# Editing a minibinder against an N-acetyltransferase domain-containing protein

The target was an N-acetyltransferase domain-containing protein.

Target sequence: MQRQVMIKQLSSVEDNIEELTDLLVDVVNDGASIGFLPPLTKEESRAYWDGVIQEDVRCLVIIENERVAGTVQLHVCMKKNGLHRAEIAKLMIHPSARRRGYGRKLLDAAETCAREDKRTLIVLDTRDGDPSNLLYQSHGYLFAGQIPYYARSETGELDATNYYYKLLK

Starting binder: QENFDYAERFGIKNYLDATDEQLEKVAEEKFKEFLRLVRAGVGTLGLFAKLSEEKLRKQFKDLIFDEVQDARDKAEAQQ

Co-folded model of the target and the binder:
Amino acid sequence: MQRQVMIKQLSSVEDNIEELTDLLVDVVNDGASIGFLPPLTKEESRAYWDGVIQEDVRCLVIIENERVAGTVQLHVCMKKNGLHRAEIAKLMIHPSARRRGYGRKLLDAAETCAREDKRTLIVLDTRDGDPSNLLYQSHGYLFAGQIPYYARSETGELDATNYYYKLLK
Amino acid sequence: QENFDYAERFGIKNYLDATDEQLEKVAEEKFKEFLRLVRAGVGTLGLFAKLSEEKLRKQFKDLIFDEVQDARDKAEAQQ
Repeated sequence: MQRQVMIKQLSSVEDNIEELTDLLVDVVNDGASIGFLPPLTKEESRAYWDGVIQEDVRCLVIIENERVAGTVQLHVCMKKNGLHRAEIAKLMIHPSARRRGYGRKLLDAAETCAREDKRTLIVLDTRDGDPSNLLYQSHGYLFAGQIPYYARSETGELDATNYYYKLLK
Repeated sequence: QENFDYAERFGIKNYLDATDEQLEKVAEEKFKEFLRLVRAGVGTLGLFAKLSEEKLRKQFKDLIFDEVQDARDKAEAQQ
């Protein structure tokens, strides 16, 4: 049976709010370090998504057979001396949708979105030790540096973050 | 700075038509080579030296499957 896969940019979360709520809960409870600590409630997750669409945010979702399988955000810089810059944030793939290439597809889509908005520099950071480090390096992102003691883990320890960048042509 | 496909670097893309079981076996064989590079601190791979071998193996294999599936999808779209 063929999978129907598409990526789209959301202008509103309204039509996808229930699945986005579940996605974030499931990803955080699976151990992702994306600014939340487990356990994350559906109420907290919904509150986050209700506020996500802003002037400087491009929210992309990947949909498999009419269900949200993952998402990524592009945050464009609004400072006059940084209009060439954007940040990738909140890349997440539902645990049940792993090994399908969706993280790569979302990164490609975010980079296309950045080029369309005339952004030539993408920056991002991710927790040291997370699988996203291999993903970003494999997708042409360059390691810029590590900041120790950056984010608290669920065990109470402070984890380092790794910063990456990519210049778009 | 080019996109850097680990499946291609380790020659795994020759298995685009392989079964998942065959791909798992090849990925495990290539993981041994990848692990040596990590332990030797080659380039930025030294960042991964702190991970347990079990955790690193899972991450490497998941990445390889992602890359192979993305390549399979691209090949199918060209038919």

All structures and binding effects described here were predicted by computation, not measured.

## The binder's edges and hydrophobic patch

The first candidate paired F4M with F34Y and ranked lower than the starting design. The binder's Phe4, in a loop, had rested against target Ser138 and shared a backbone hydrogen bond with it, whereas methionine only grazed that area. Tyrosine at 34 still met target Leu134, making the loosened loop the likelier cause.

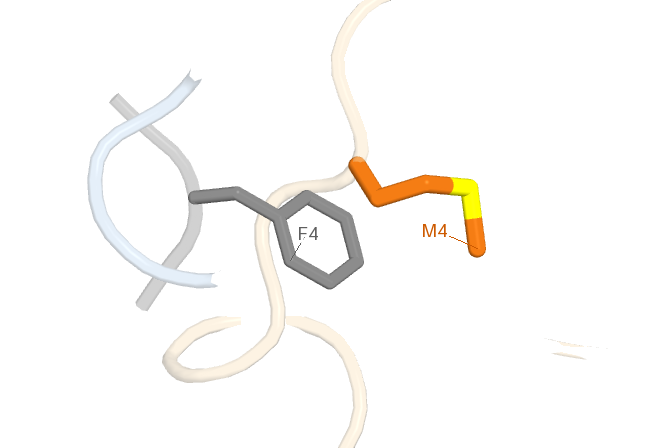
F4M, with the old binder overlaid on the new pose and no target residue near enough to draw; close-ups show old side chains in gray, new ones in orange and target residues in blue. Dashes in these pictures mark polar contacts in a single prediction; only those that persist from model to model count as bonds in the text.

L47Y, F48Y and K74L together were predicted to be severely damaging, and no reliable complex emerged. In binder helix 3, Leu47 had touched target Phe143, while Phe48 lay against target Asn133, Leu134 and Gln137. Tyrosine hydroxyls may fit poorly there, though no edit was isolated.

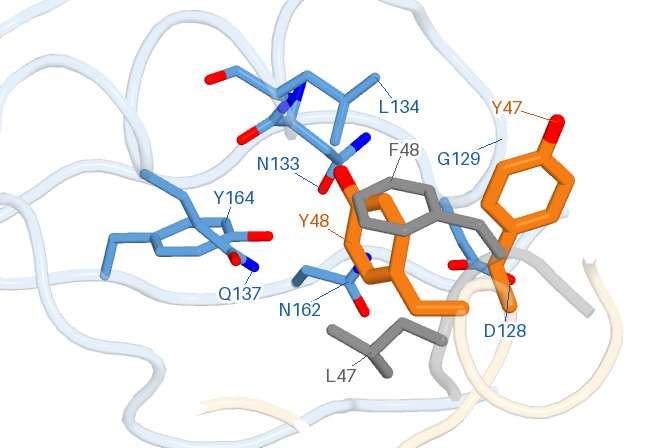
F48Y and L47Y, with target residues including Asn133, Leu134, Gln137 and Asn162.

With F48A and E67R, predicted binding was greatly reduced, and the binder's placement was again uncertain. Alanine removed the ring at 48, while arginine put a positive charge where the binder's Glu67 had formed a salt bridge with target Arg104. Either could explain the loss.

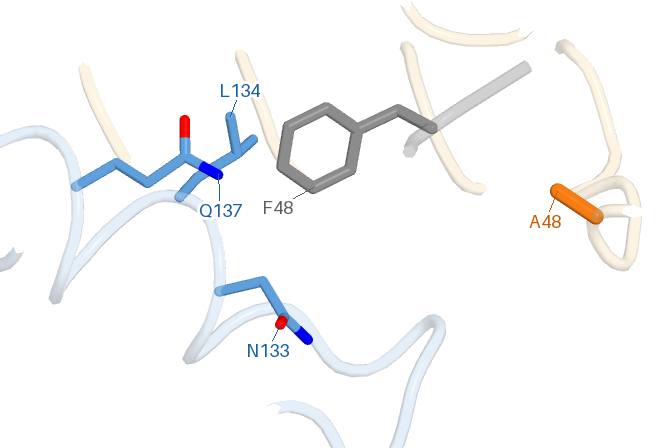
F48A beside target Asn133, Leu134 and Gln137.

The candidate carrying K55T, K61Y and Q69D, all in helix 4, ranked lower, so the starting design stayed in place. Positions 55 and 61 had little contact to lose, and Asp69 met target Arg100 as glutamine had. Elsewhere, salt bridges from binder Glu24 to target Arg99 and binder Asp70 to target Arg104 disappeared, perhaps outweighing new contacts between binder Asn3 and target Phe143.

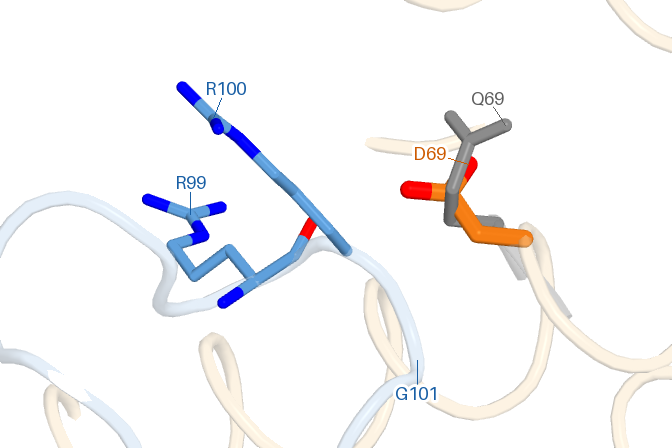
Q69D near target Arg99, Arg100 and Gly101.

## Helix 3 and the binder's loops

S52P alone was predicted to be advantageous and was carried forward. Neither serine nor proline made lasting contact with the target, so contacts do not explain the gain. Proline restricts the backbone and may have steadied the loop between helices 3 and 4.

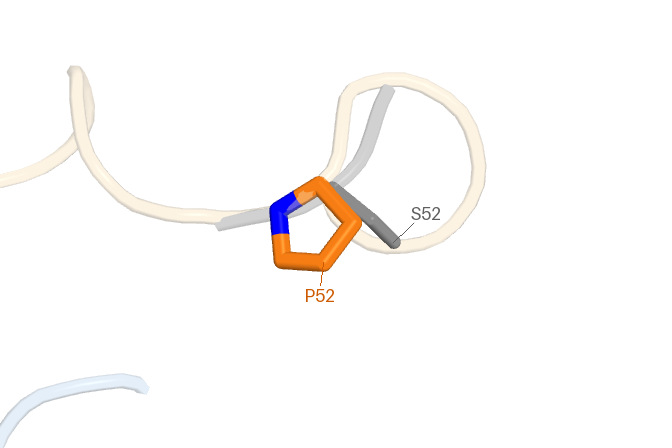
S52P, with no target residue near enough to draw.

Adding Q1S, T44P and L51V improved predicted binding, and all three were kept. The binder's Ser1 gained a hydrogen bond to target Tyr165, and its Asn3 settled against target Leu142. Pro44 nestled against target Gln137, to which threonine had hydrogen-bonded, while the shorter Val51 drew back from target Gly129. The credit belongs to the set.

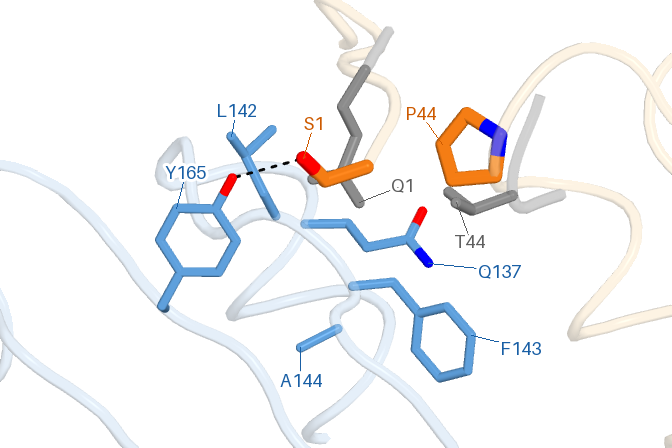
Q1S and T44P, with target Gln137, Leu142, Phe143, Ala144 and Tyr165.

## Along binder helices 1 and 4

Q59W, F65E and D66N ranked far lower than the best design so far. The binder's Asp66 had hydrogen-bonded to the backbone of target Arg99, Arg100 and Gly101; neutral asparagine lost the bond to Arg99. Tryptophan at 59 gave up glutamine's hydrogen bond to target Gly129. Although the new Glu65 formed a salt bridge with target Arg99, binder Glu24 lost its own. The added contacts apparently could not replace these polar ones.

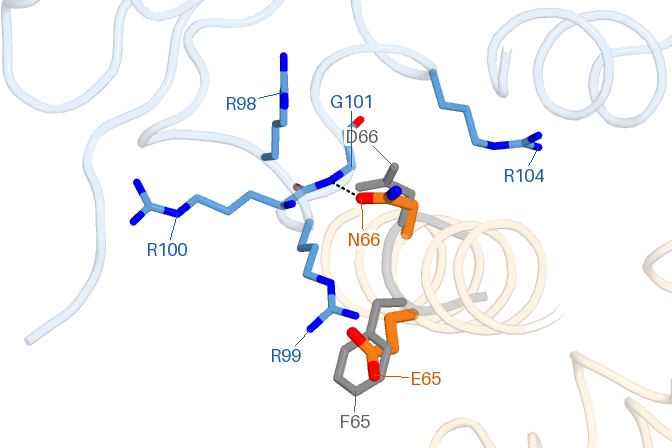
D66N and F65E beside target Arg98, Arg99, Arg100, Gly101 and Arg104.

Combining Y6R, L56K and L63P was predicted to weaken binding sharply, leaving no dependable bound structure. The binder's Tyr6 and Leu63 had both covered target Leu134 and Ser138, with Leu56 at the fringe. Added charges probably suited this patch poorly, and proline could have disrupted helix 4.

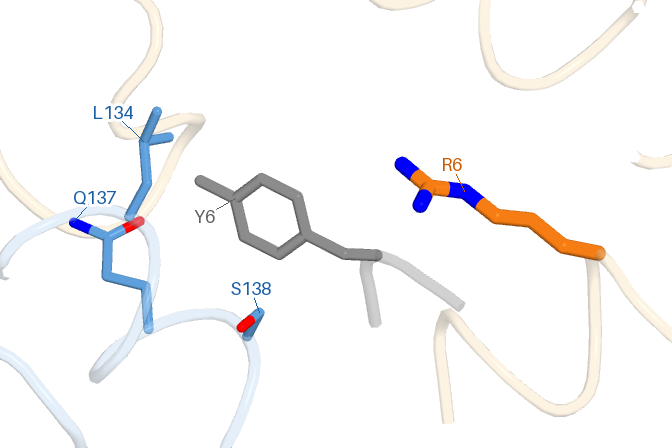
Y6R with target Leu134, Gln137 and Ser138.

Y6V, E24N and L47P greatly reduced predicted binding. The small valine at 6 no longer reached target Leu134 or hydrogen-bonded to target Gln137, and Asn24 lost the salt bridge to target Arg99. Binder Ser1 also lost its contacts. Pro47 kept leucine's target partners, Phe143 and Asn162, but may have strained helix 3.

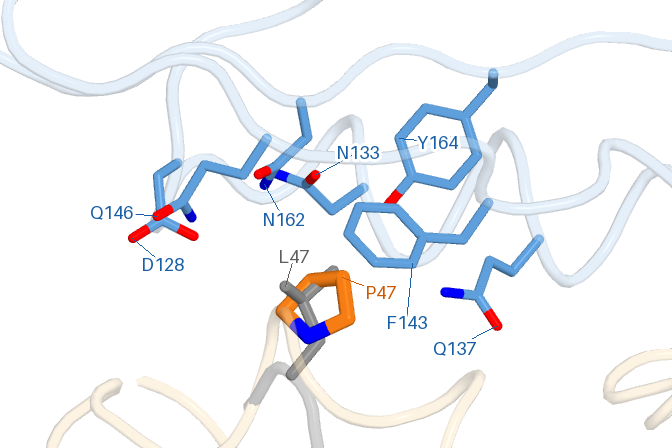
L47P among target residues including Gln137, Phe143 and Asn162.

The pair K30L and E67L ranked higher and became the best design so far. Binder position 30 had no stable target contact before or after. Leu67 still lay against target Arg104, but gave up glutamate's salt bridge to it and a hydrogen bond to target Ser138; binder Ser1 also lost its hold on target Leu142 and Tyr165. These losses do not explain the gain. Leucine may have stabilized the helices or suited the hydrocarbon stem of the arginine.

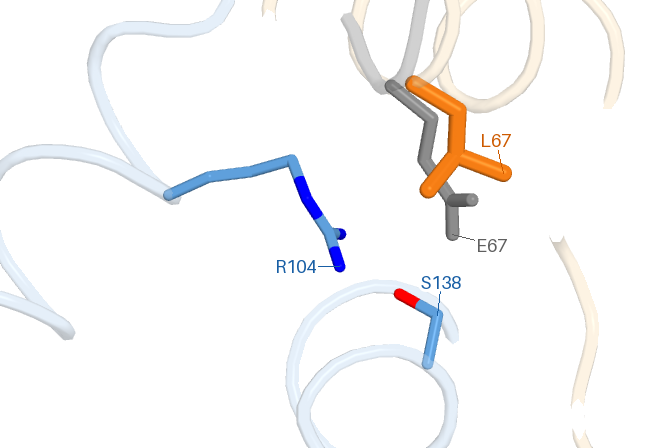
E67L with target Arg104 and Ser138.

## Beside the target's Arg98

K58M was predicted to be tolerated, ranking about level with the best design so far, and was not adopted. The binder's Lys58, in helix 4, had sat near target Arg98, another positive charge. Methionine removed that pairing and only brushed target Arg99.

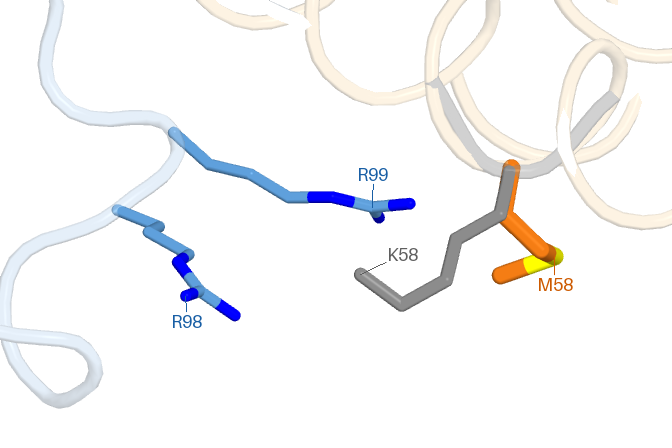
K58M near target Arg98 and Arg99.

Reversing the charge with K58D left predicted binding essentially unchanged, so lysine stayed. Aspartate might have attracted target Arg98 but formed no persistent contact. Together, the two edits suggest that the apparent repulsion cost little, perhaps because these flexible side chains could move apart.

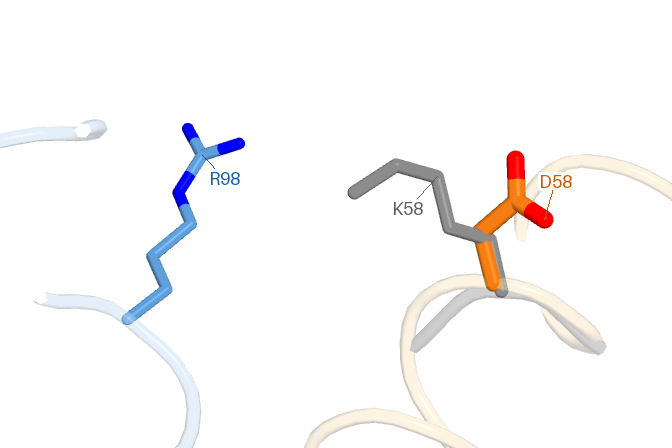
K58D with target Arg98.

## The N-terminal loop and the patch around target Leu134

N3Y ranked about the same as the best design so far and was not kept. The binder's Asn3 had leaned on target Leu142, whereas tyrosine, despite its size, only skimmed that residue and target Gly140.

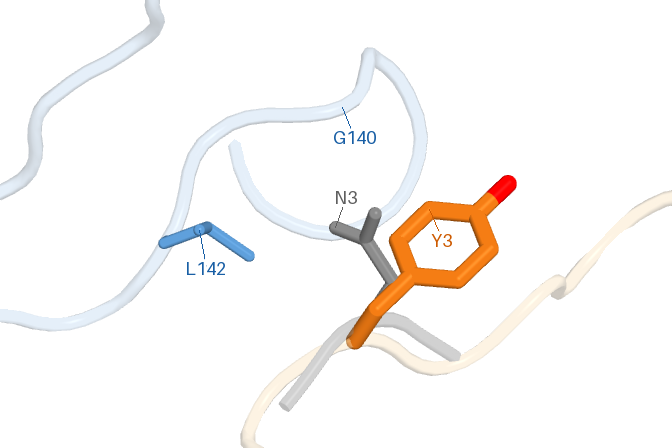
N3Y near target Gly140 and Leu142.

S1F, F48N and D62Q were predicted to be highly damaging, and the binder could not be placed with confidence. Ser1 had been only lightly engaged by then. The likelier costs were the loss of the ring over target Leu134 and of Asp62's salt bridge to target Arg99, though the edits were not tested separately.

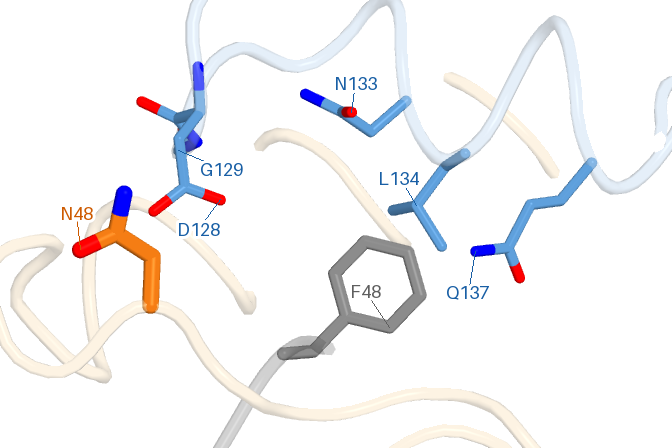
F48N with target Asp128, Gly129, Asn133, Leu134 and Gln137.

With N3S and F65Y, predicted binding hardly moved, and neither edit was retained. Serine at 3 nearly lost touch with target Leu142, again suggesting that this contact mattered little. Tyrosine at 65 kept an aromatic ring against target Arg99.

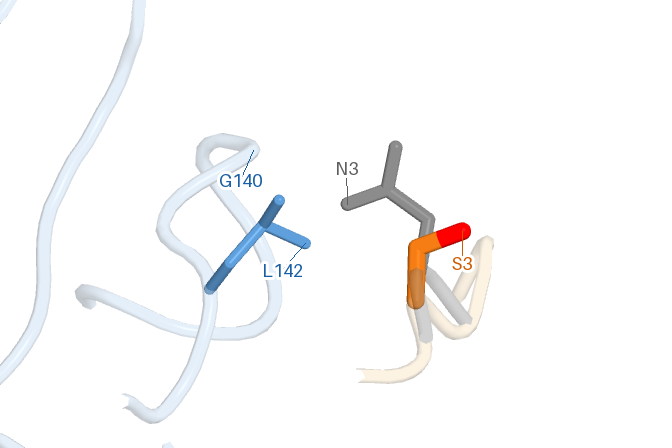
N3S near target Gly140 and Leu142.

A candidate with Y6F, P44T and L63F ranked lower and was set aside. Phenylalanine at 6 kept tyrosine's packing but lacked the hydroxyl for a hydrogen bond to target Gln137. Thr44 hydrogen-bonded to that glutamine without proline's packing, and the bulkier Phe63 met the same target residues as leucine. Binder Asn3 shifted to new partners, while binder Leu47 lost target Asn162, so the overall fit may have suffered.

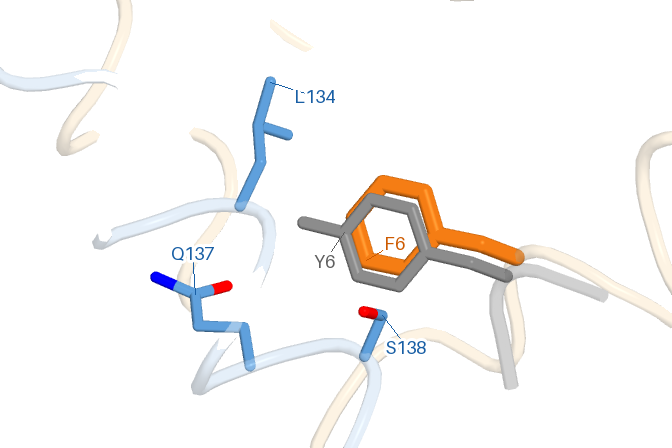
Y6F beside target Leu134, Gln137 and Ser138.

## The whole interface

The best design overall carried Q1S, K30L, T44P, L51V, S52P and E67L. It ranked far higher than the start, and its interface was predicted with confidence.

Final binder: SENFDYAERFGIKNYLDATDEQLEKVAEELFKEFLRLVRAGVGPLGLFAKVPEEKLRKQFKDLIFDLVQDARDKAEAQQ

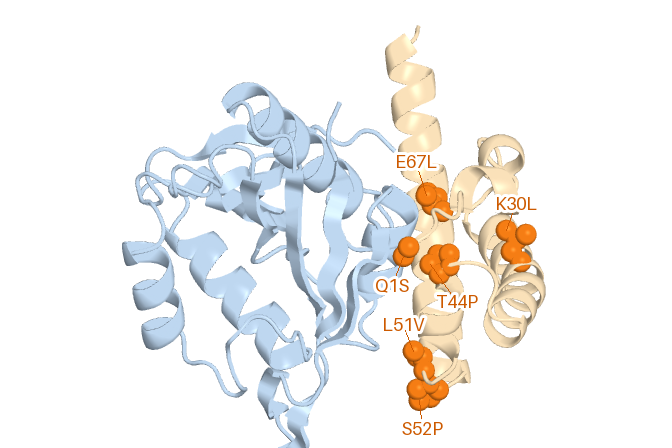
The final complex, with the target in pale blue, the binder in pale orange and side chains that differ from the start as orange spheres.

The predictions favored a close, largely hydrophobic cover over the target's Leu134, Gln137 and Ser138. The binder supplied it with an aromatic Phe48, an aliphatic Leu63 and a Tyr6 that both packed and hydrogen-bonded, supported by Phe34, Pro44 and the adjacent Leu47. Every candidate that altered position 6, 47, 48 or 63 ranked lower, although each carried other edits too.

Along the target's basic stretch from Arg99 to Lys105, the favored design kept acidic binder residues: Glu24 and Asp62 for target Arg99, Asp66 for the loop backbone, and Asp70 and Asp73, neither ever edited, for target Arg104 and Lys105. Binder Gln59 added a hydrogen bond to the backbone of target Gly129. Not every salt bridge was needed, since leucine served at 67. Binder positions 3 and 58 were permissive, and loop proline at 52 was the only edit predicted to help on its own.

The predictions argued against sets of edits that shrank or added polarity to the hydrophobic patch, neutralized the acids facing target Arg99, or replaced the helical leucines at binder positions 47 and 63 with proline.